Engineer: The target is bacterial phosphopantetheine adenylyltransferase, an enzyme of coenzyme A synthesis. Its site spans helices, strands and loops, mixing nonpolar surface with polar and charged groups.

The target sequence is: MTNKAIYPGTFDPLTNGHLDLVTRAAKMFDVVVLAIAASPSKRPLFDLNERVALATQVTAHLPNVKVTGFSDLMADFARQQQANILIRGVRAMTDVDYEMPLAKMNRHLMPALETVFMLPAEAWSYISSTLVKEVALHGGDVDHFLPAPIAKEVRARLHP

The starting minibinder, 63 residues long, is: SELEDMIKELGKIDPFFAELLKLYKRKENGDSEDADFEDEDDHEIEKLYEYLLKEYEELKAKQ

Structure prediction before any mutation:
């Protein structure tokens, strides 16, 4: 039985926390789909194609990680991908209050889909894409939080 | 409100639907206890809300 996992998110931008998680997931599952939500109502810093390209670049060393964009309901996308695992990152108990209803709904819509929660490495437990964007907007250095190619693009976008 | 009616009526079918709609309501009200609430999963909750709205409209059409 092949275990194909989906790791979904907006990834705007993809952070070292996300990269750590997908790297560890790639060791646990046969295939990991890093699935980037289009999220047009969020007005992302990078458009979908840019996010896919950046994520592909920084995961190129992981041969079983595939990057793709999606705009579907998660359960429909998981069915289309023939995936049986949905990966979510959890940093705190407040994340569980948010994530548990979503996991239950996805099981209702696709009973064969199992949600797995993974913890970030300690170094990345306090970062998010939102926090990183706020730091960068206020002129802070984001190199510590982001893969180098992504840090470069964030600086270029916010400080042209 | 329509959202409150959805919570009540879909909750009768499955309390879990009400739980999800309450999560959506927290997002719409901008409740800030979870500062990272909209960071990575806003797409999923919005798509799930659209699904439940359709279920609710179908339920009303049968009444």
């Amino acid at each position: 039985m092949t275990n194909k996992a989906i790791y979904p998110g907006t990834f705007d931008p993809l952070t070292n926390g996300h990269l750590d998680l997908v790297t560890r997931a790639a060791k646990m599952f046969d295939v990991v789909v890093l699935a980037i939500a289009a999220s047009p109502s969020k007005r992302p810093l990078f458009d979908l194609n840019e996010r896919v390209a950046l994520a592909t670049q920084v995961t190129a060393h992981l041969p079983n990680v595939k990057v793709t964009g999606f705009s579907d309901l998660m359960a429909d996308f998981a069915r289309q991908q023939q995936a049986n695992i949905l990966i979510r990152g959890v940093r705190a108990m407040t994340d569980v209050d948010y994530e548990m209803p979503l996991a239950k709904m996805n099981r209702h819509l696709m009973p064969a889909l199992e949600t797995v929660f993974m913890l970030p490495a300690e170094a990345w437990s306090y970062i998010s894409s939102t926090l990183v964007k706020e730091v960068a907007l206020h002129g802070g250095d984001v190199d510590h939080f982001l893969p180098a190619p992504i840090a470069k693009e964030v600086r270029a976008r916010l400080h042209p | 409100s329509e959202l409150e009616d959805m919570i009540k009526e879909l909750g009768k079918i499955d309390p879990f639907f009400a739980e999800l709609l309450k999560l959506y309501k927290r997002k719409e009200n901008g409740d800030s206890e979870d500062a990272d609430f909209e960071d990575e999963d806003d797409h999923e909750i919005e798509k799930l809300y659209e699904y439940l709205l359709k279920e609710y409209e179908e339920l009303k059409a049968k009444q």

Analyst: Every structure and binding outcome here is computed rather than measured. Each trial is compared with the template, meaning the best design so far, and changes are always to the binder.

Engineer: Can a variant with F17L and L52Y out-bind the starting template?

Analyst: No, it is predicted to fall short. Binder F17 rests against target M105 and H108, and binder L52 also meets M105. The variant cannot be placed reliably, so its contacts are unknown. Shrinking one side chain while enlarging the other may spoil the fit, but neither change can be blamed alone.

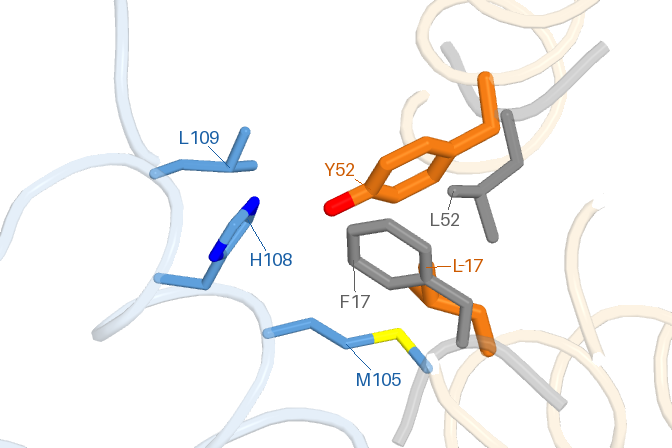
F17L and L52Y near target M105, H108 and L109, with old side chains in gray, new ones in orange and target residues in blue. Each close-up shows one of several predicted models, with close polar atoms joined by dashes; the text follows the consensus of the predictions, so the two can differ.

Engineer: Gain, loss or no difference from D42E?

Analyst: No predicted difference, so the template stays. Binder D42 lies against target K42, whereas the longer glutamate hydrogen-bonds to target S41. Binder E46 loses its own bond to that serine, which suggests an even trade.

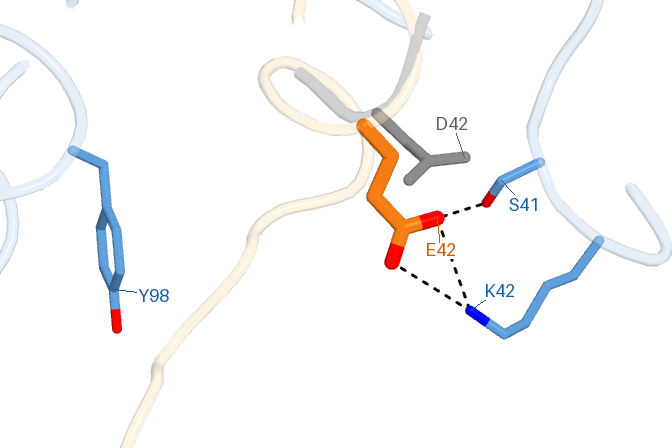
D42E with target S41, K42 and Y98.

Engineer: Do F16V and L23I together do anything to binding?

Analyst: Yes, they strengthen predicted binding, and both enter the template. Binder V16 keeps target P101 and K104 but gives up M105, while binder I23 keeps target Y98 and P101 but gives up L102. Binder L20 now reaches L102, binder K27 meets Y98, and binder F37 moves from Y98 to target R91. The beta-branched side chains may let the helix settle differently, though their separate effects are unknown.

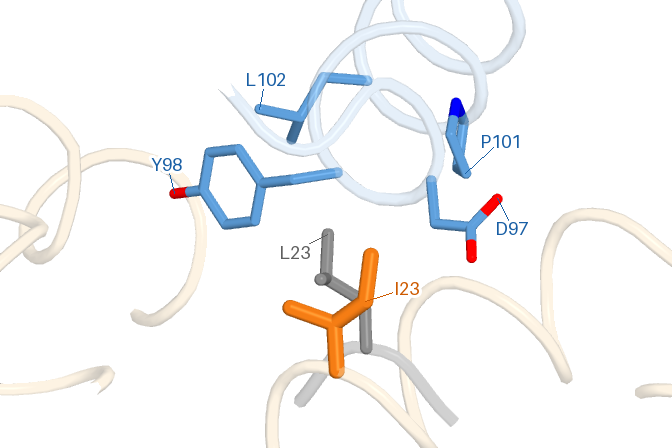
L23I with target D97, Y98, P101 and L102.

Engineer: Does E38L with E44Q weaken or strengthen the grip?

Analyst: Neither, the modelled grip is essentially unchanged, and both are dropped. Binder E38 only grazes target K42, and leucine finds no steady partner. Binder Q44 stays against target M74 but swaps glutamate's hydrogen bond to that residue's backbone for one to target N106, plausibly of similar worth.

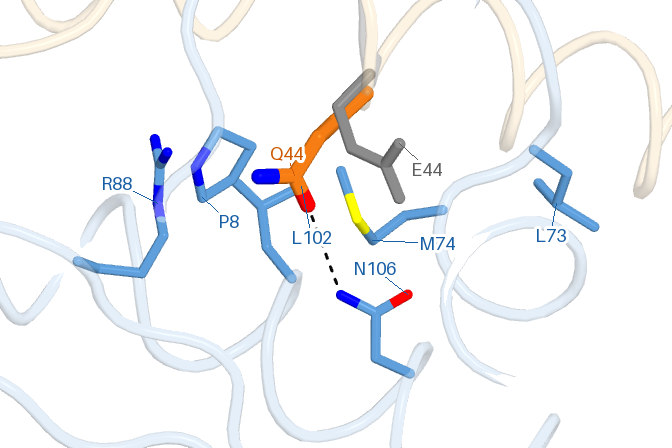
E44Q with target L73, M74, R88, L102 and N106.

Engineer: Can the E38I variant out-bind the template?

Analyst: No, the prediction is a tie, so glutamate stays. A faint contact with target K42 gives way to a faint one with target D95. In this template, the position seems to contribute little.

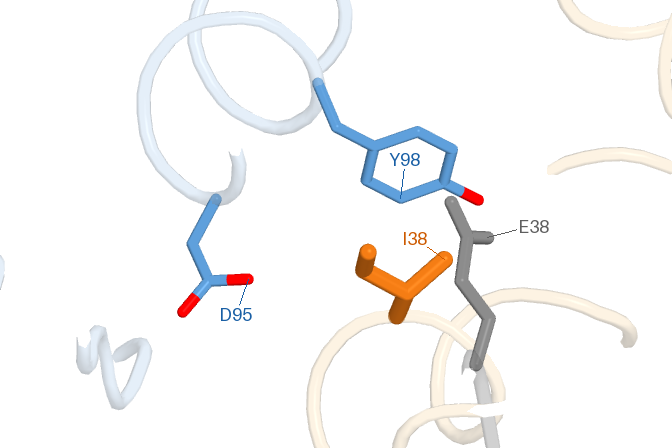
E38I with target D95 and Y98.

Engineer: Gain, loss or no difference from K27F?

Analyst: No computed difference, and the template holds. The lysine leans on target Y98, but the phenylalanine makes no lasting target contact. An aromatic ring placed near a tyrosine does not necessarily stack on it.

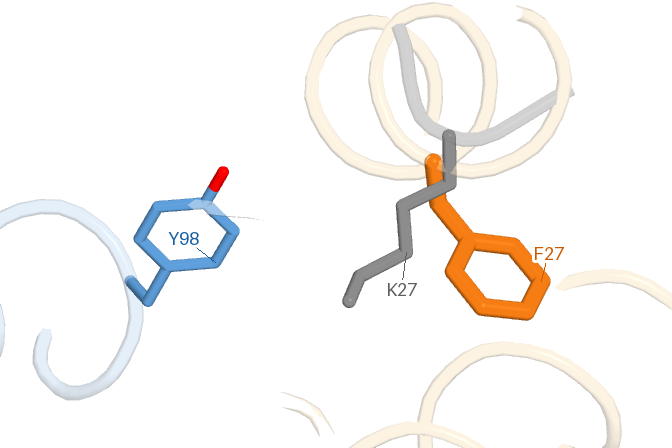
K27F with target Y98.

Engineer: Does E19W affect binding at all?

Analyst: Not really, it is predicted to be neutral and is not kept. Tryptophan retains the contact with target P101 and adds target M100. Binder L20, however, loses target P101 and L102, so gains in one place may be offset in another.

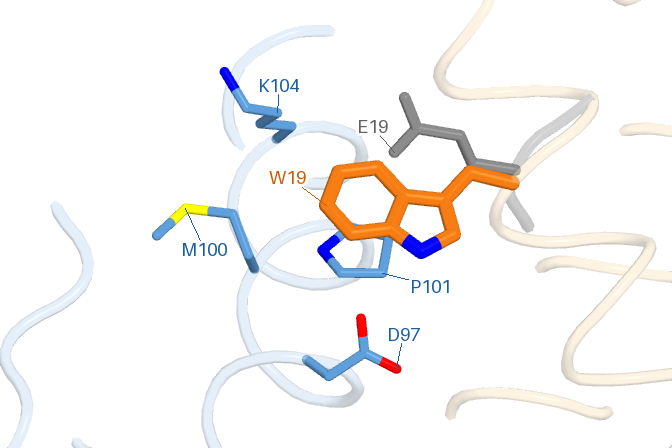
E19W with target D97, M100, P101 and K104.

Engineer: Does pairing K27F with E40D loosen or tighten the hold?

Analyst: Neither, the expected hold is about the same, and the template stands. Binder F27 again loses lysine's contact with target Y98. Binder D40 preserves glutamate's hydrogen bond to target H18, so either acid apparently serves in this pose.

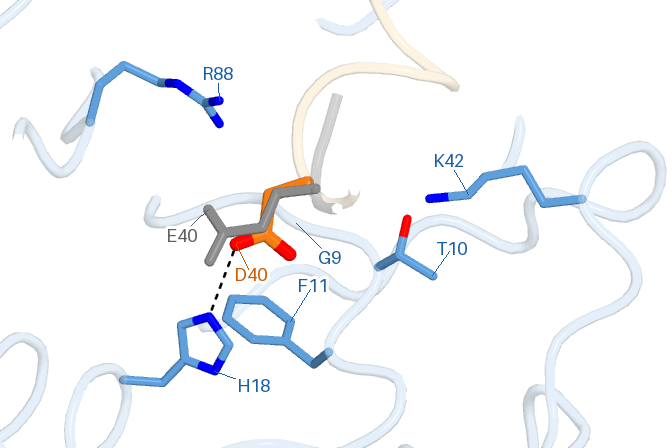
E40D with target G9, T10, F11 and H18.

Engineer: Can D42A beat the template?

Analyst: No, it ties in the predictions and is set aside. Alanine loses the aspartate's contact with target K42 and finds no replacement. Since glutamate also ties, this side chain seems to matter little in these templates.

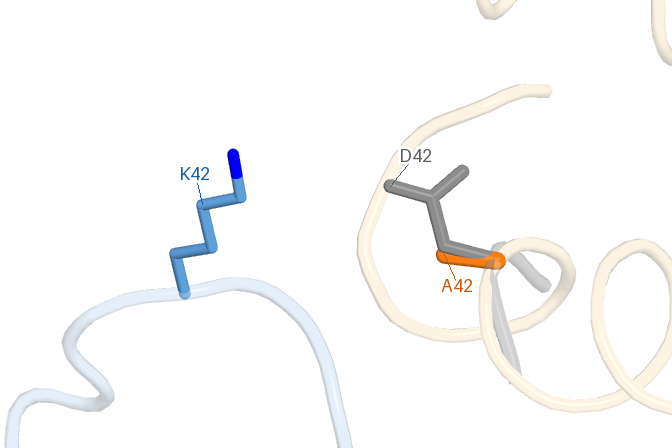
Binder change D42A with target K42.

Engineer: Is E44Y a gain, a loss or a tie?

Analyst: A predicted loss, so E44 remains. Tyrosine touches target M74 and L102 but lacks glutamate's hydrogen bond to the M74 backbone. The glutamine variant loses that bond too, yet makes another and ties. The site may therefore prefer a slender polar side chain with a bonding partner to a bulky ring.

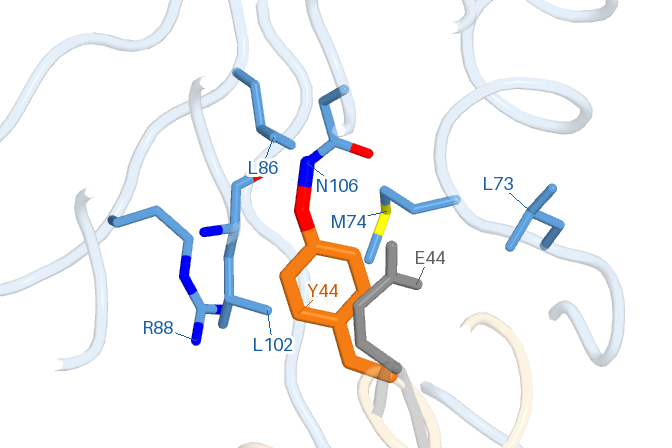
E44Y with target M74, R88, L102 and N106.

Engineer: Do K27T and F37M do anything to binding?

Analyst: Not really, the pair is computed to be neutral, and neither is kept. Binder T27 loses contact with target Y98, and binder M37 only brushes target R91, where phenylalanine rests. New hydrogen bonds may compensate, from the binder's D36 backbone to R91 and from binder D39 to target T130.

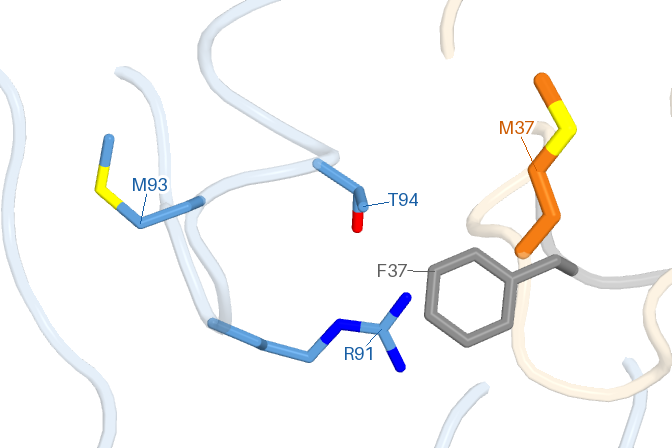
F37M with target R91, M93 and T94.

Engineer: Does D39A weaken or strengthen the grip?

Analyst: Neither, the predicted grip holds level, and aspartate stays. In the template, binder D39 hydrogen-bonds through its backbone to target K42. Alanine's backbone bonds to target T10 instead. Such bonds need no carboxylate, which may explain the tolerance.

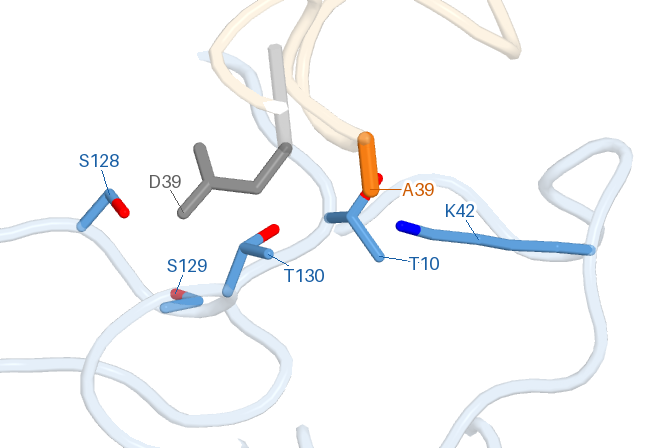
D39A with target T10, K42, S128, S129 and T130.

Engineer: Can the F37K variant out-bind the template?

Analyst: Yes, the prediction is that it can, and it becomes the template. Phenylalanine lies against target R91. Lysine instead forms a salt bridge with target E99, hydrogen-bonds to the target's G89 backbone and runs alongside target D95 and Y98. Binder E40 also gains a backbone hydrogen bond to target T10. A long chain with a positive tip seems to suit this acidic spot, despite like charges meeting: binder K37 is near target R88, and binder D34 is near target D95.

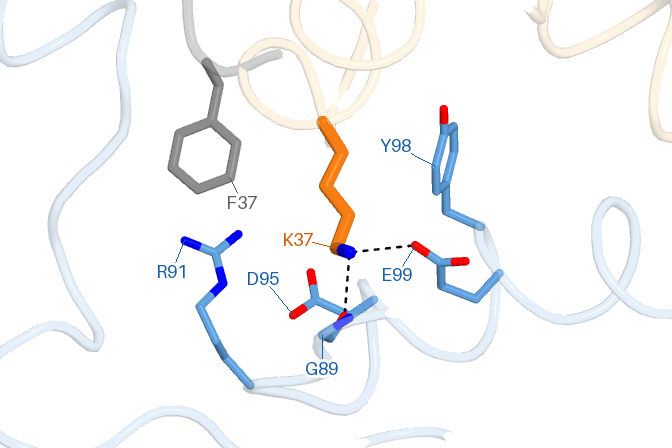
F37K with target G89, R91, D95, Y98 and E99, the old binder laid onto the new pose.

Engineer: Gain, loss or no difference from K37Y with E40D?

Analyst: A computed loss, and both are discarded. Binder Y37 has no stable target contact, so lysine's salt bridge and hydrogen bond vanish. Binder E40 in this template bonds to the backbone of target T10 and F11, whereas the shorter D40 merely skims target K42. Either change could be responsible, since the earlier tie involving E40D comes from a different set of contacts.

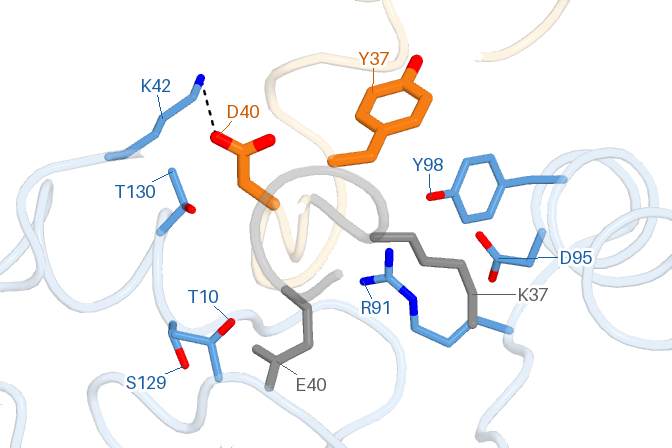
K37Y and E40D with target T10, K42, R91, D95 and Y98.

Engineer: Do D34Y and K37F have any effect on binding?

Analyst: Yes, they weaken it in the predictions, so the template stays. Binder Y34 keeps the contact with target Y98 and removes a negative charge beside target D95. Binder F37 trades lysine's network for a glancing contact with target R91. That reverses a favorable single change and is the likelier cause, though D34Y is not tested alone.

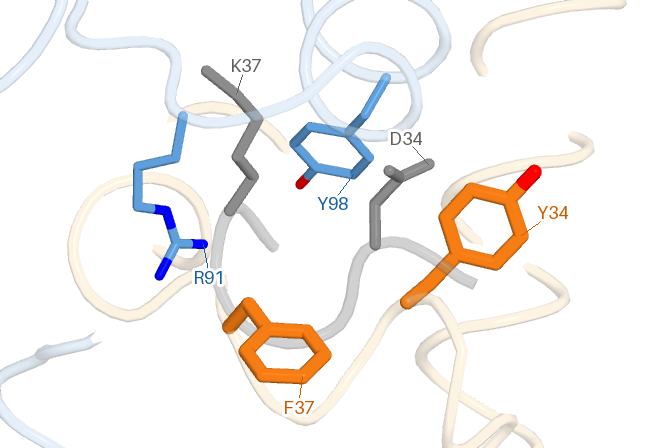
D34Y and K37F with target R91 and Y98, the old binder laid onto the new pose.

Engineer: Does D14N loosen or tighten the hold?

Analyst: Neither, the modelled hold is much the same, and D14 stays. This binder loop residue has no regular target partner, and asparagine only just reaches target H108. It is probably too peripheral to matter much.

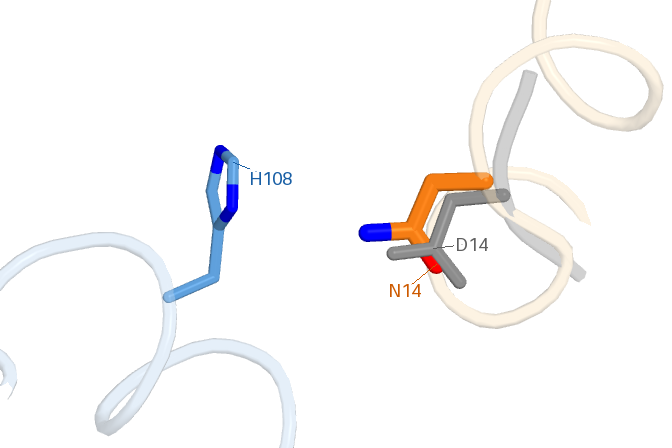
D14N with target H108.

Engineer: Can E38K outdo the template?

Analyst: No, its predicted binding falls short, and it is dropped. Binder E38 now rests on target Y98, and lysine loses that contact. Binder D34 also leaves Y98, and binder E40 loses a backbone hydrogen bond to target T10. The leucine and isoleucine variants tie on an earlier template, so either positive charge is unwelcome here or the position matters more beside binder K37.

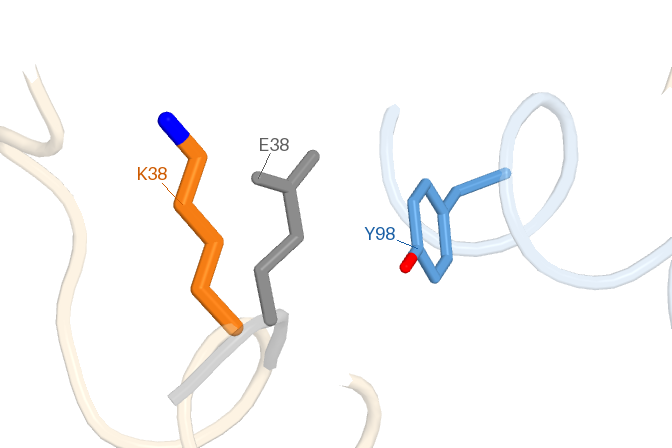
E38K with target Y98.

Engineer: Is L20M a gain, a loss or a tie?

Analyst: A predicted gain, and it enters the template. Methionine keeps target L102 and M105 but releases target P101, which binder I23 picks up. Farther away, binder E40 bonds to target H18 and binder D42 meets target P40. The flexible, unbranched chain may ease the overall fit, though its own contacts do not explain the gain.

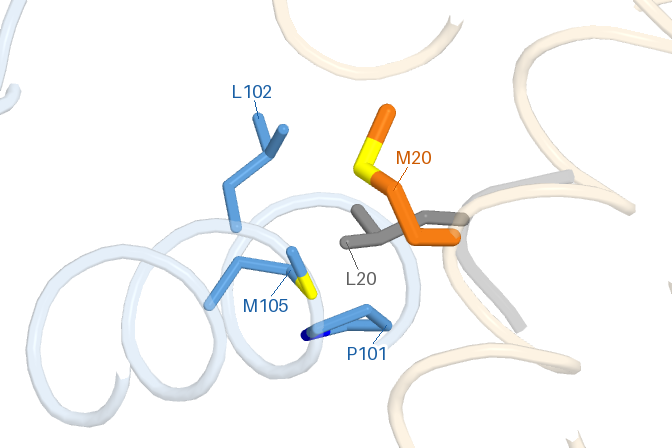
L20M with target P101, L102 and M105.

Engineer: Which design is best overall?

Analyst: The one carrying F16V, L20M, L23I and F37K. It ranks far above the start in predicted binding, and its interface is modelled with confidence.

Its sequence is: SELEDMIKELGKIDPVFAEMLKIYKRKENGDSEDADKEDEDDHEIEKLYEYLLKEYEELKAKQ

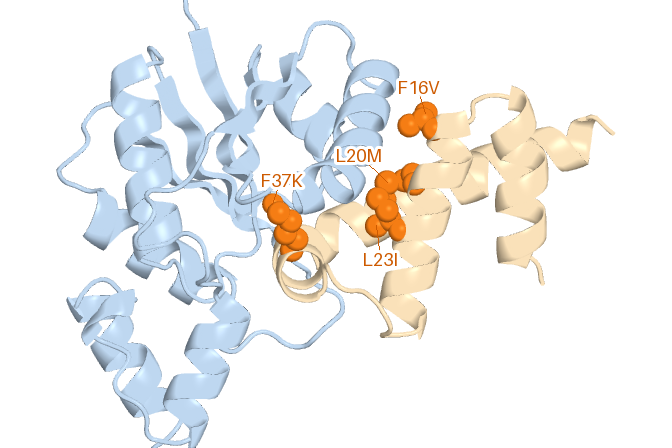
The whole final complex, with the target in pale blue, the binder in pale orange and side chains that differ from the start as orange spheres.

Engineer: What does this target want from a binder?

Analyst: The predictions favor nonpolar cover over the target helix bearing Y98, P101, L102 and M105. Binder V16 and I23, supported only as a pair, supply compact branched side chains, and M20 adds a flexible one. Binder F17, L48, Y51 and L52 also gather around target M105.

On the polar side, they favor lysine at binder position 37, reaching target E99 and the G89 backbone, and a slender hydrogen-bonding residue at 44, beside target M74. Binder E38 against target Y98 and binder E40 at the target's T10 and F11 backbone look worth keeping. Binder D41 pairs with target R88 and binder H43 lies against target F70, though no trial tests them.

The predictions argue against aromatic rings at binder position 37, lysine at 38, tyrosine at 44, and F17L combined with L52Y. Added nonpolar surface at 19, 27 or 38 brings no expected benefit.